Mutations in a nanobody directed at an Xcc1710-like domain

The target is an Xcc1710-like domain-containing protein from Alphaproteobacteria: MKITKAGGEGVTLIAGYGAGAFRVGEQRFEGSVLIVNGAVEMWPVETRDGITAESLHAVQAADPAVEILIVGTGPALLHLPSDVSETLKAMGIVPEVMDTGAAARTYNVLALEGRRVAAALIAVD

The starting nanobody, numbered sequentially along its chain, is the first reference: EVQLQESGGGLVQAGGSLRLSCAASGRTLSDYIIGWFRQAPGKEREFVAEISWSSGSTYYADSVKGRFTISRDNAKNTVYLQMNSLKPEDTAVYYCAAFREGSTLADYWGQGTQVTVSS

Modelled complex:
Amino acid sequence: MKITKAGGEGVTLIAGYGAGAFRVGEQRFEGSVLIVNGAVEMWPVETRDGITAESLHAVQAADPAVEILIVGTGPALLHLPSDVSETLKAMGIVPEVMDTGAAARTYNVLALEGRRVAAALIAVD
Amino acid sequence: EVQLQESGGGLVQAGGSLRLSCAASGRTLSDYIIGWFRQAPGKEREFVAEISWSSGSTYYADSVKGRFTISRDNAKNTVYLQMNSLKPEDTAVYYCAAFREGSTLADYWGQGTQVTVSS
Repeated sequence: MKITKAGGEGVTLIAGYGAGAFRVGEQRFEGSVLIVNGAVEMWPVETRDGITAESLHAVQAADPAVEILIVGTGPALLHLPSDVSETLKAMGIVPEVMDTGAAARTYNVLALEGRRVAAALIAVD
Repeated sequence: EVQLQESGGGLVQAGGSLRLSCAASGRTLSDYIIGWFRQAPGKEREFVAEISWSSGSTYYADSVKGRFTISRDNAKNTVYLQMNSLKPEDTAVYYCAAFREGSTLADYWGQGTQVTVSS
């Protein structure tokens, strides 16, 4: 059984989501976010159709490299644009797409297991 | 306090079906989202499906949508994962987890049940 105590040392976790924002650690971030190598950035994407390879530059440029990108597409799962998905896969980054709630939960599961995981999460109400 | 126990795993031929159960003991899950995750050998744990206990709303990973159905039985305090049209790539240990509504950290995990799909 892998029950990790709250917060995990040195691991950036999503503490909550909703009302157009995310709580990451003790801080609140309005709007969509990227989480890459423990750093939170504002992601200027409000809907799936706004997702571009350019908007994910921080994920692509990460050092050490990201292995898995968890993508939360809002209140429901929407597929990534194919050019974005192909660009990520060509760099060895596996995209996993789901609704934002499931994405936040899955990101935390993988982060607590020590995987090189990033998150790109569209905010939900 | 709460213990989650998966059951219903086993060996099945491709194209077949299995139903997994996640039984909770200790308390009701009225404020919880129950999720199924799976982990194949050498791979990371991956999201499969979830259900909100209060609303009954369900969500699925793209890889299982249309083949798997998550449901709940309030009287038995149990969540089910009906898996149809099984493929060898569905082979994994399947775990259930309980998250409080709005929470992103699991309060409880089951110990897992093995599903093996042979060709």

All structures here are computed, and every verdict on binding is a prediction rather than a measurement.

The first mutant is I33L+E50W. In the binder, I33 of CDR1 only grazes target R105, while E50 of CDR2 forms a salt bridge with that arginine and lies by target A102 and D99. Modeling suggests that the mutant loses affinity. No reliable pose emerges. Replacing a charge partner with a bulky indole is a plausible cause, although the mutations are not separated here.

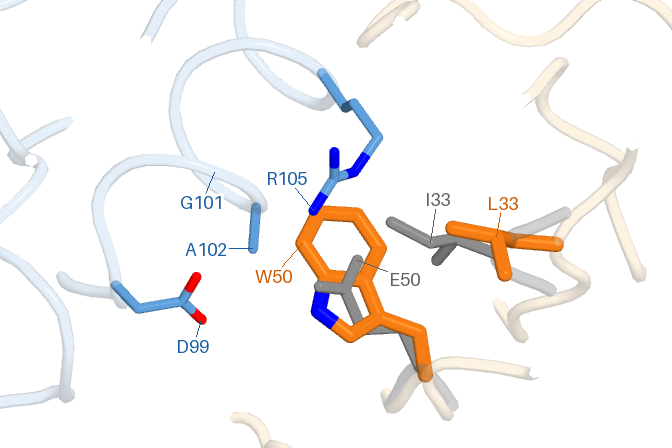
I33L+E50W overlaid on the reference pose near target D99, A102 and R105, with old side chains gray, new ones orange and target residues blue. The close-ups each come from a single predicted structure, whose polar contacts are dashed; some don't hold up in repeat predictions, and the text doesn't count them.

T104Y alters a CDR3 threonine that rests against target I14, Y17 and A104 and hydrogen-bonds to N108 and the I14 backbone. Upon this mutation, the complex is predicted to form less readily. Its placement becomes uncertain, perhaps because these surroundings do not accommodate a ring in place of the small threonine.

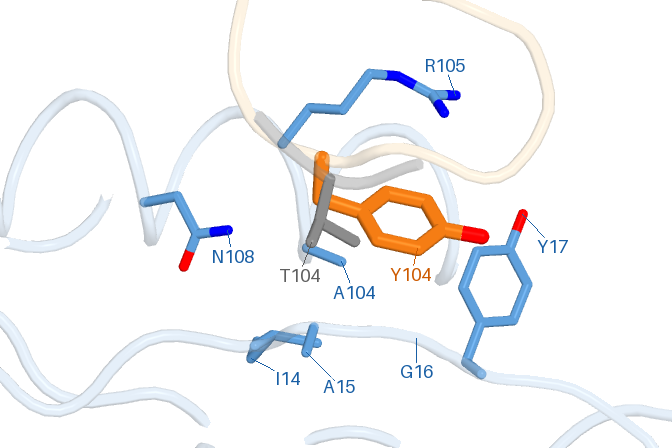
T104Y with target I14, Y17, A104 and N108.

Y59F+L105I changes a CDR2 tyrosine lying against target D99 and a CDR3 leucine lying against target N108. Were the binder to take on both, the expected result would be essentially no change in binding. F59 keeps its contact, I105 only brushes N108, and binder T104 now meets target R105. Both replacements are conservative, which may explain the tolerance.

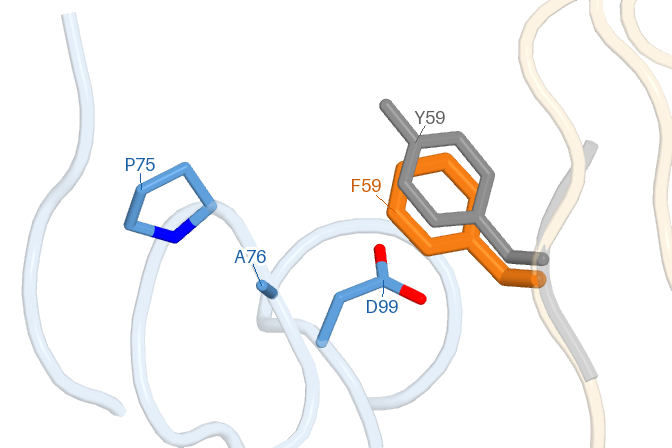
Y59F beside target P75, A76 and D99.

Y59R+F99P replaces the same tyrosine, on target D99, and a CDR3 phenylalanine that leans on target R105. In the prediction, the pair seems to hurt binding severely, and no dependable pose remains. Arginine could in principle pair with the aspartate, but it may be repelled by target R105, and proline may distort CDR3. Either could be responsible.

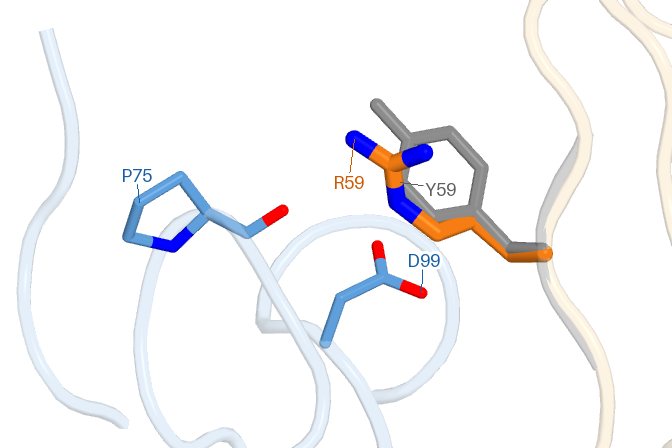
Y59R overlaid on the reference pose near target P75 and D99.

Y59F alone removes just the hydroxyl from the ring touching target D99. Carrying it, the modeled complex appears about as stable as the reference. The phenylalanine makes the same contact, so the hydroxyl seems dispensable in this pose.

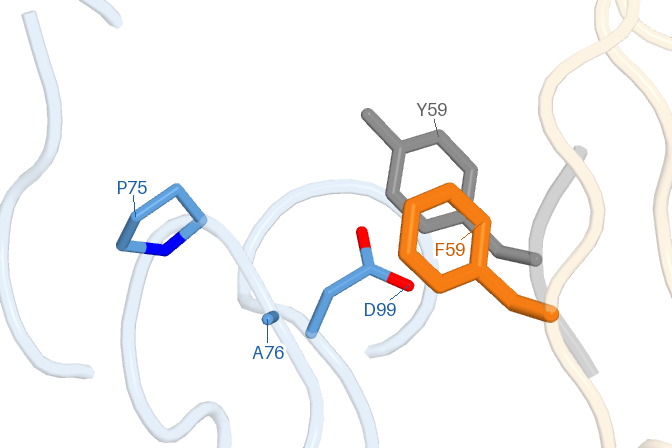
Y59F with target P75, A76 and D99.

I33L alone rearranges the CDR1 side chain that scarcely reaches target R105. In this model, it appears to leave the binder better at binding the target. L33 now packs against the arginine, probably because branching farther from the backbone improves its reach. This points to E50W as the liability in the first mutant. The I33L design becomes the reference.

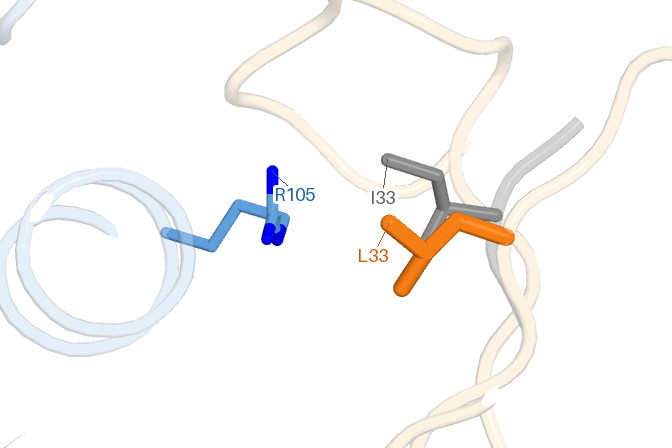
I33L beside target R105.

T104Y+L105I changes adjacent CDR3 residues: the threonine engages target I14, Y17 and N108, and the leucine touches N108. Modeling suggests that the binder gains a great deal of affinity. The pose shifts, placing Y104 against target A15, Y17, R105 and N108, with a backbone hydrogen bond to N108 retained, while I105 reaches target L13 and L112. Binder F47 and E50 gain packing on target R105, and F47 makes a backbone hydrogen bond to target T106. Packing is lost between binder L33, E44 and R45 and target R105, R115 and V109, respectively.

T104Y was unfavorable alone and L105I appeared neutral alongside Y59F, so the gain probably depends on their combination, possibly helped by L33. The shifted pose may let both side chains cover nonpolar surface. This mutant is the new reference.

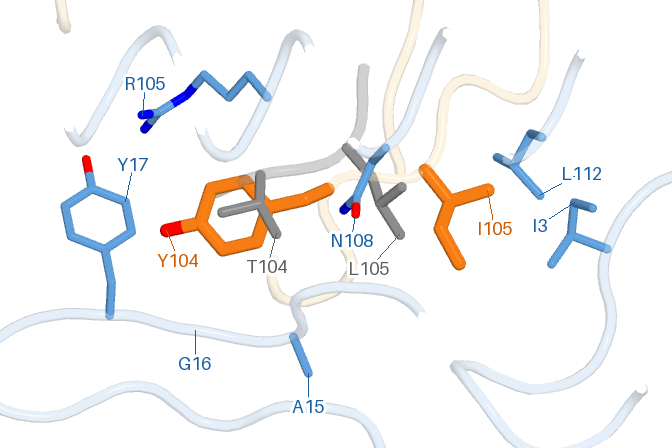
T104Y+L105I among target A15, Y17, R105, N108 and L112.

G102N adds a side chain to a CDR3 glycine in marginal contact with target A15. Upon this mutation, the complex is predicted to form far less readily, with no well-defined pose. So slight a contact does not explain the loss; the loop may need a backbone conformation that glycine adopts most easily.

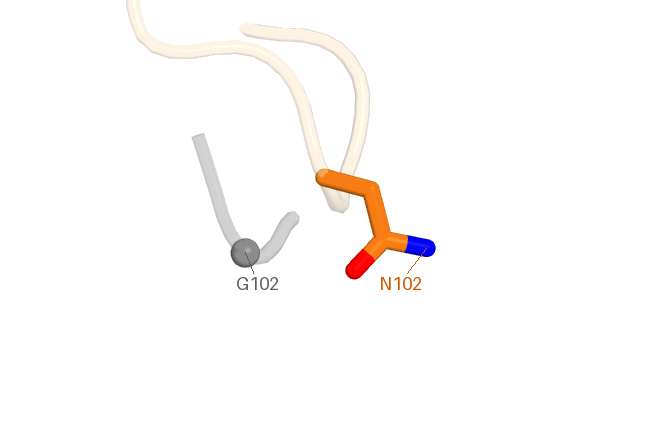
G102N overlaid on the reference pose, with no target residue near enough to be drawn.

F99A+Y104L removes two CDR3 rings. F99 by now has no consistent target contact, whereas Y104 lies against target A15, Y17, R105 and N108. Were the binder to take on both mutations, the expected result would be improved binding. A99 likewise makes no lasting contact. L104 packs on target I14, A15, G16, Y17 and R105 and preserves the backbone hydrogen bond to N108, although binder I105 leaves target L112. Leucine may fit this strand more closely, but its effect cannot be separated from that of the alanine. Both mutations pass into the reference.

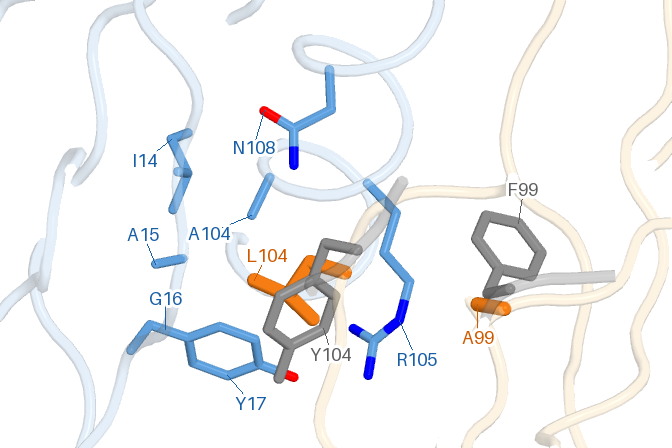
F99A+Y104L with target I14, A15, G16, Y17, R105 and N108.

E50W+Y59I alters two CDR2 residues. E50 forms the salt bridge to target R105, and Y59 now hydrogen-bonds to target D99 and rests on G101 and R105. Computationally, the pair seems to hurt binding badly, and the binder cannot be placed with assurance. Both mutants containing W50 fare poorly, which casts suspicion on the lost salt bridge or added bulk, though I59 may contribute.

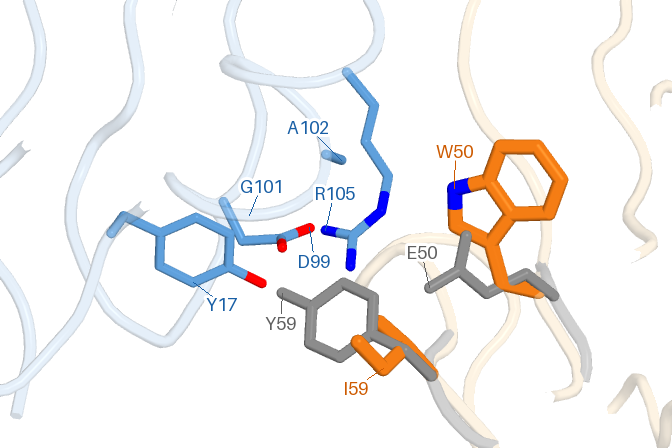
E50W+Y59I overlaid on the reference pose near target D99, G101, A102 and R105.

L104P replaces the leucine that covers target I14 through Y17 and R105 and whose backbone bonds to N108. Carrying it, the modeled complex appears far less stable than the reference. No trustworthy pose is found. Proline lacks an amide hydrogen and constrains the backbone, so it may disrupt both the hydrogen bond and the packing.

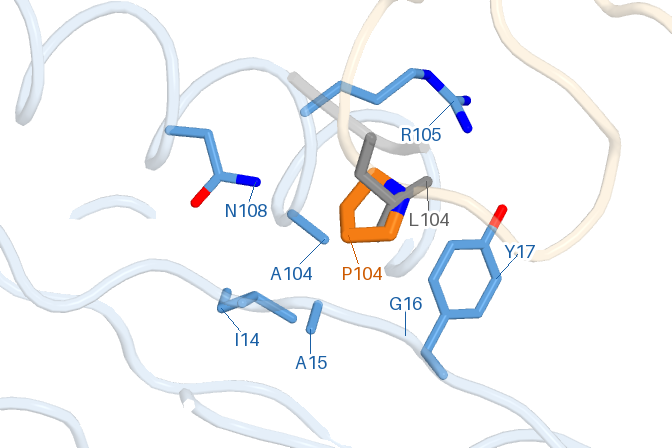
L104P with target I14 through Y17, R105 and N108.

I105T puts a hydroxyl into the binder side chain that contacts target L13. In this model, it appears to leave the binder much worse at binding, without a settled pose. Threonine keeps the branching of isoleucine but is shorter and more polar, suggesting that hydrophobic bulk matters here.

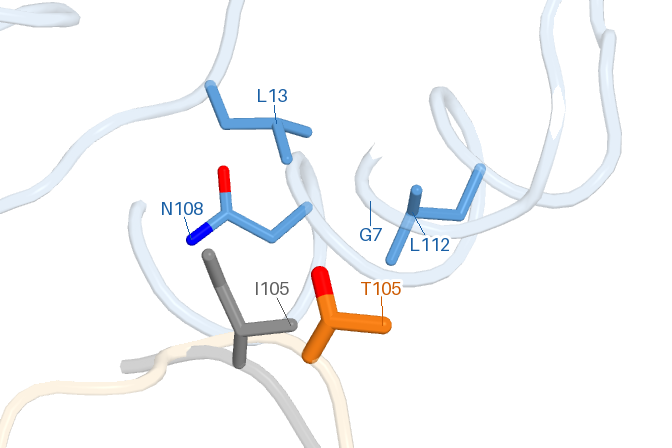
I105T overlaid on the reference pose near target L13, N108 and L112.

Y59T shortens the residue that hydrogen-bonds to target D99 and lies on G101 and R105. Modeling suggests that the binder roughly retains its affinity. T59 makes only a glancing contact with target R105, so the tyrosine's interactions seem to contribute little. This further implicates E50W in E50W+Y59I. The reference keeps Y59.

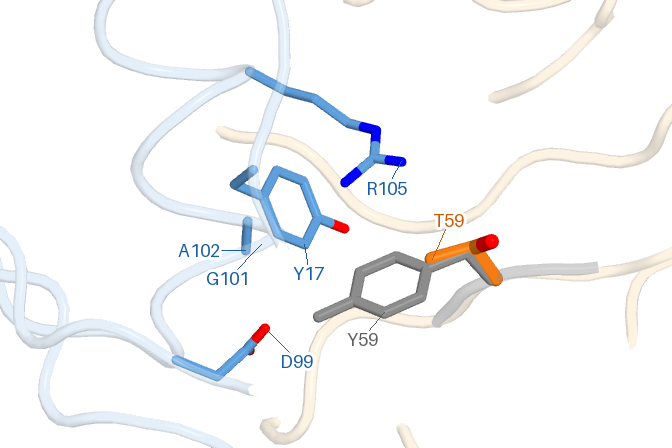
Y59T near target D99, G101 and R105.

L104V+I105T shrinks the two CDR3 residues that cover the target's I14 to Y17 stretch and L13, respectively. Upon these mutations, the complex is predicted to form much less readily, and its geometry is unresolved. Since I105T alone has a similar effect, little can be inferred about valine.

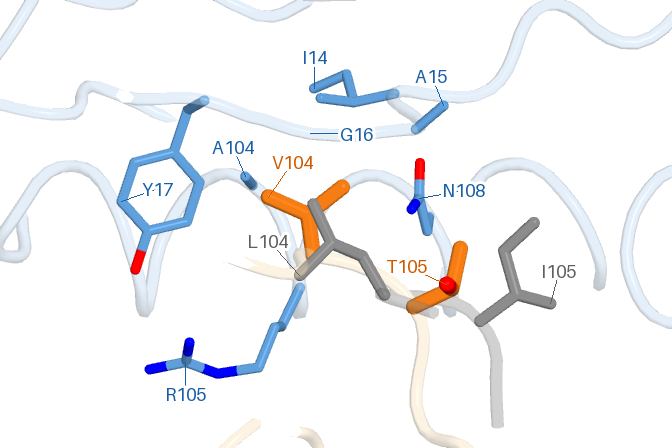
L104V+I105T with target I14 through Y17, R105 and N108.

E50M+L104D replaces the glutamate paired with target R105 and the leucine lying along target I14 to Y17. Were the binder to take on both, the expected result would be a large loss of binding. No credible pose results. Methionine cannot form the salt bridge, and aspartate would bring a charge onto a largely nonpolar patch; either could suffice.

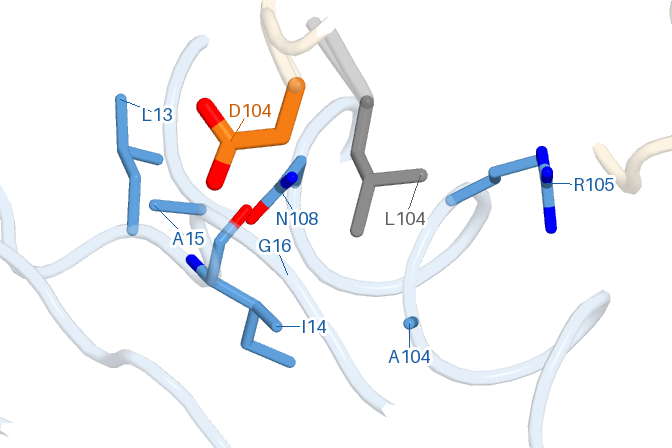
L104D overlaid on the reference pose near target I14, A15, G16, R105 and N108.

The best design overall carries I33L+F99A+T104L+L105I relative to the start, and is predicted to bind far better, with a confidently modeled interface: EVQLQESGGGLVQAGGSLRLSCAASGRTLSDYLIGWFRQAPGKEREFVAEISWSSGSTYYADSVKGRFTISRDNAKNTVYLQMNSLKPEDTAVYYCAAAREGSLIADYWGQGTQVTVSS

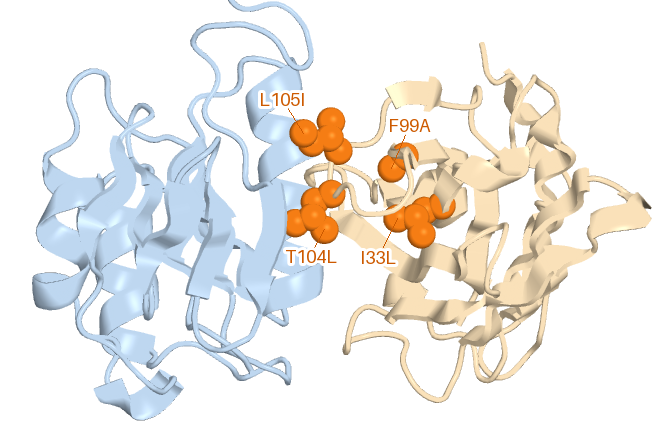
The whole final complex, with the target pale blue, the binder pale orange and side chains differing from the start as orange spheres.

For this target, the predictions favor an interface built around its R105 and the neighboring L13 to Y17 stretch. In the binder, they favor leucine at 104 with its backbone bonded to target N108, a hydrophobic isoleucine at 105 against target L13, glycine at 102, and glutamate at 50 opposite target R105. Leucine at 33 helps in the initial pose, alanine serves at 99, and position 59 tolerates phenylalanine or threonine in the backgrounds tested. The binder's framework supplies further contacts whose importance is untested: F37 and W109 on target V109, F47 on target A102 and R105, E44 paired with target R115, and D62 by target A76, L77 and D99.

The predictions disfavor proline at binder position 104, threonine at 105 and asparagine at 102. Less certainly, because they appear only in pairs, they argue against uncharged replacements for E50, aspartate at 104, and Y59R+F99P. Positions 104 and 105 are best varied together, since a side chain disfavored in one setting can be favored in another.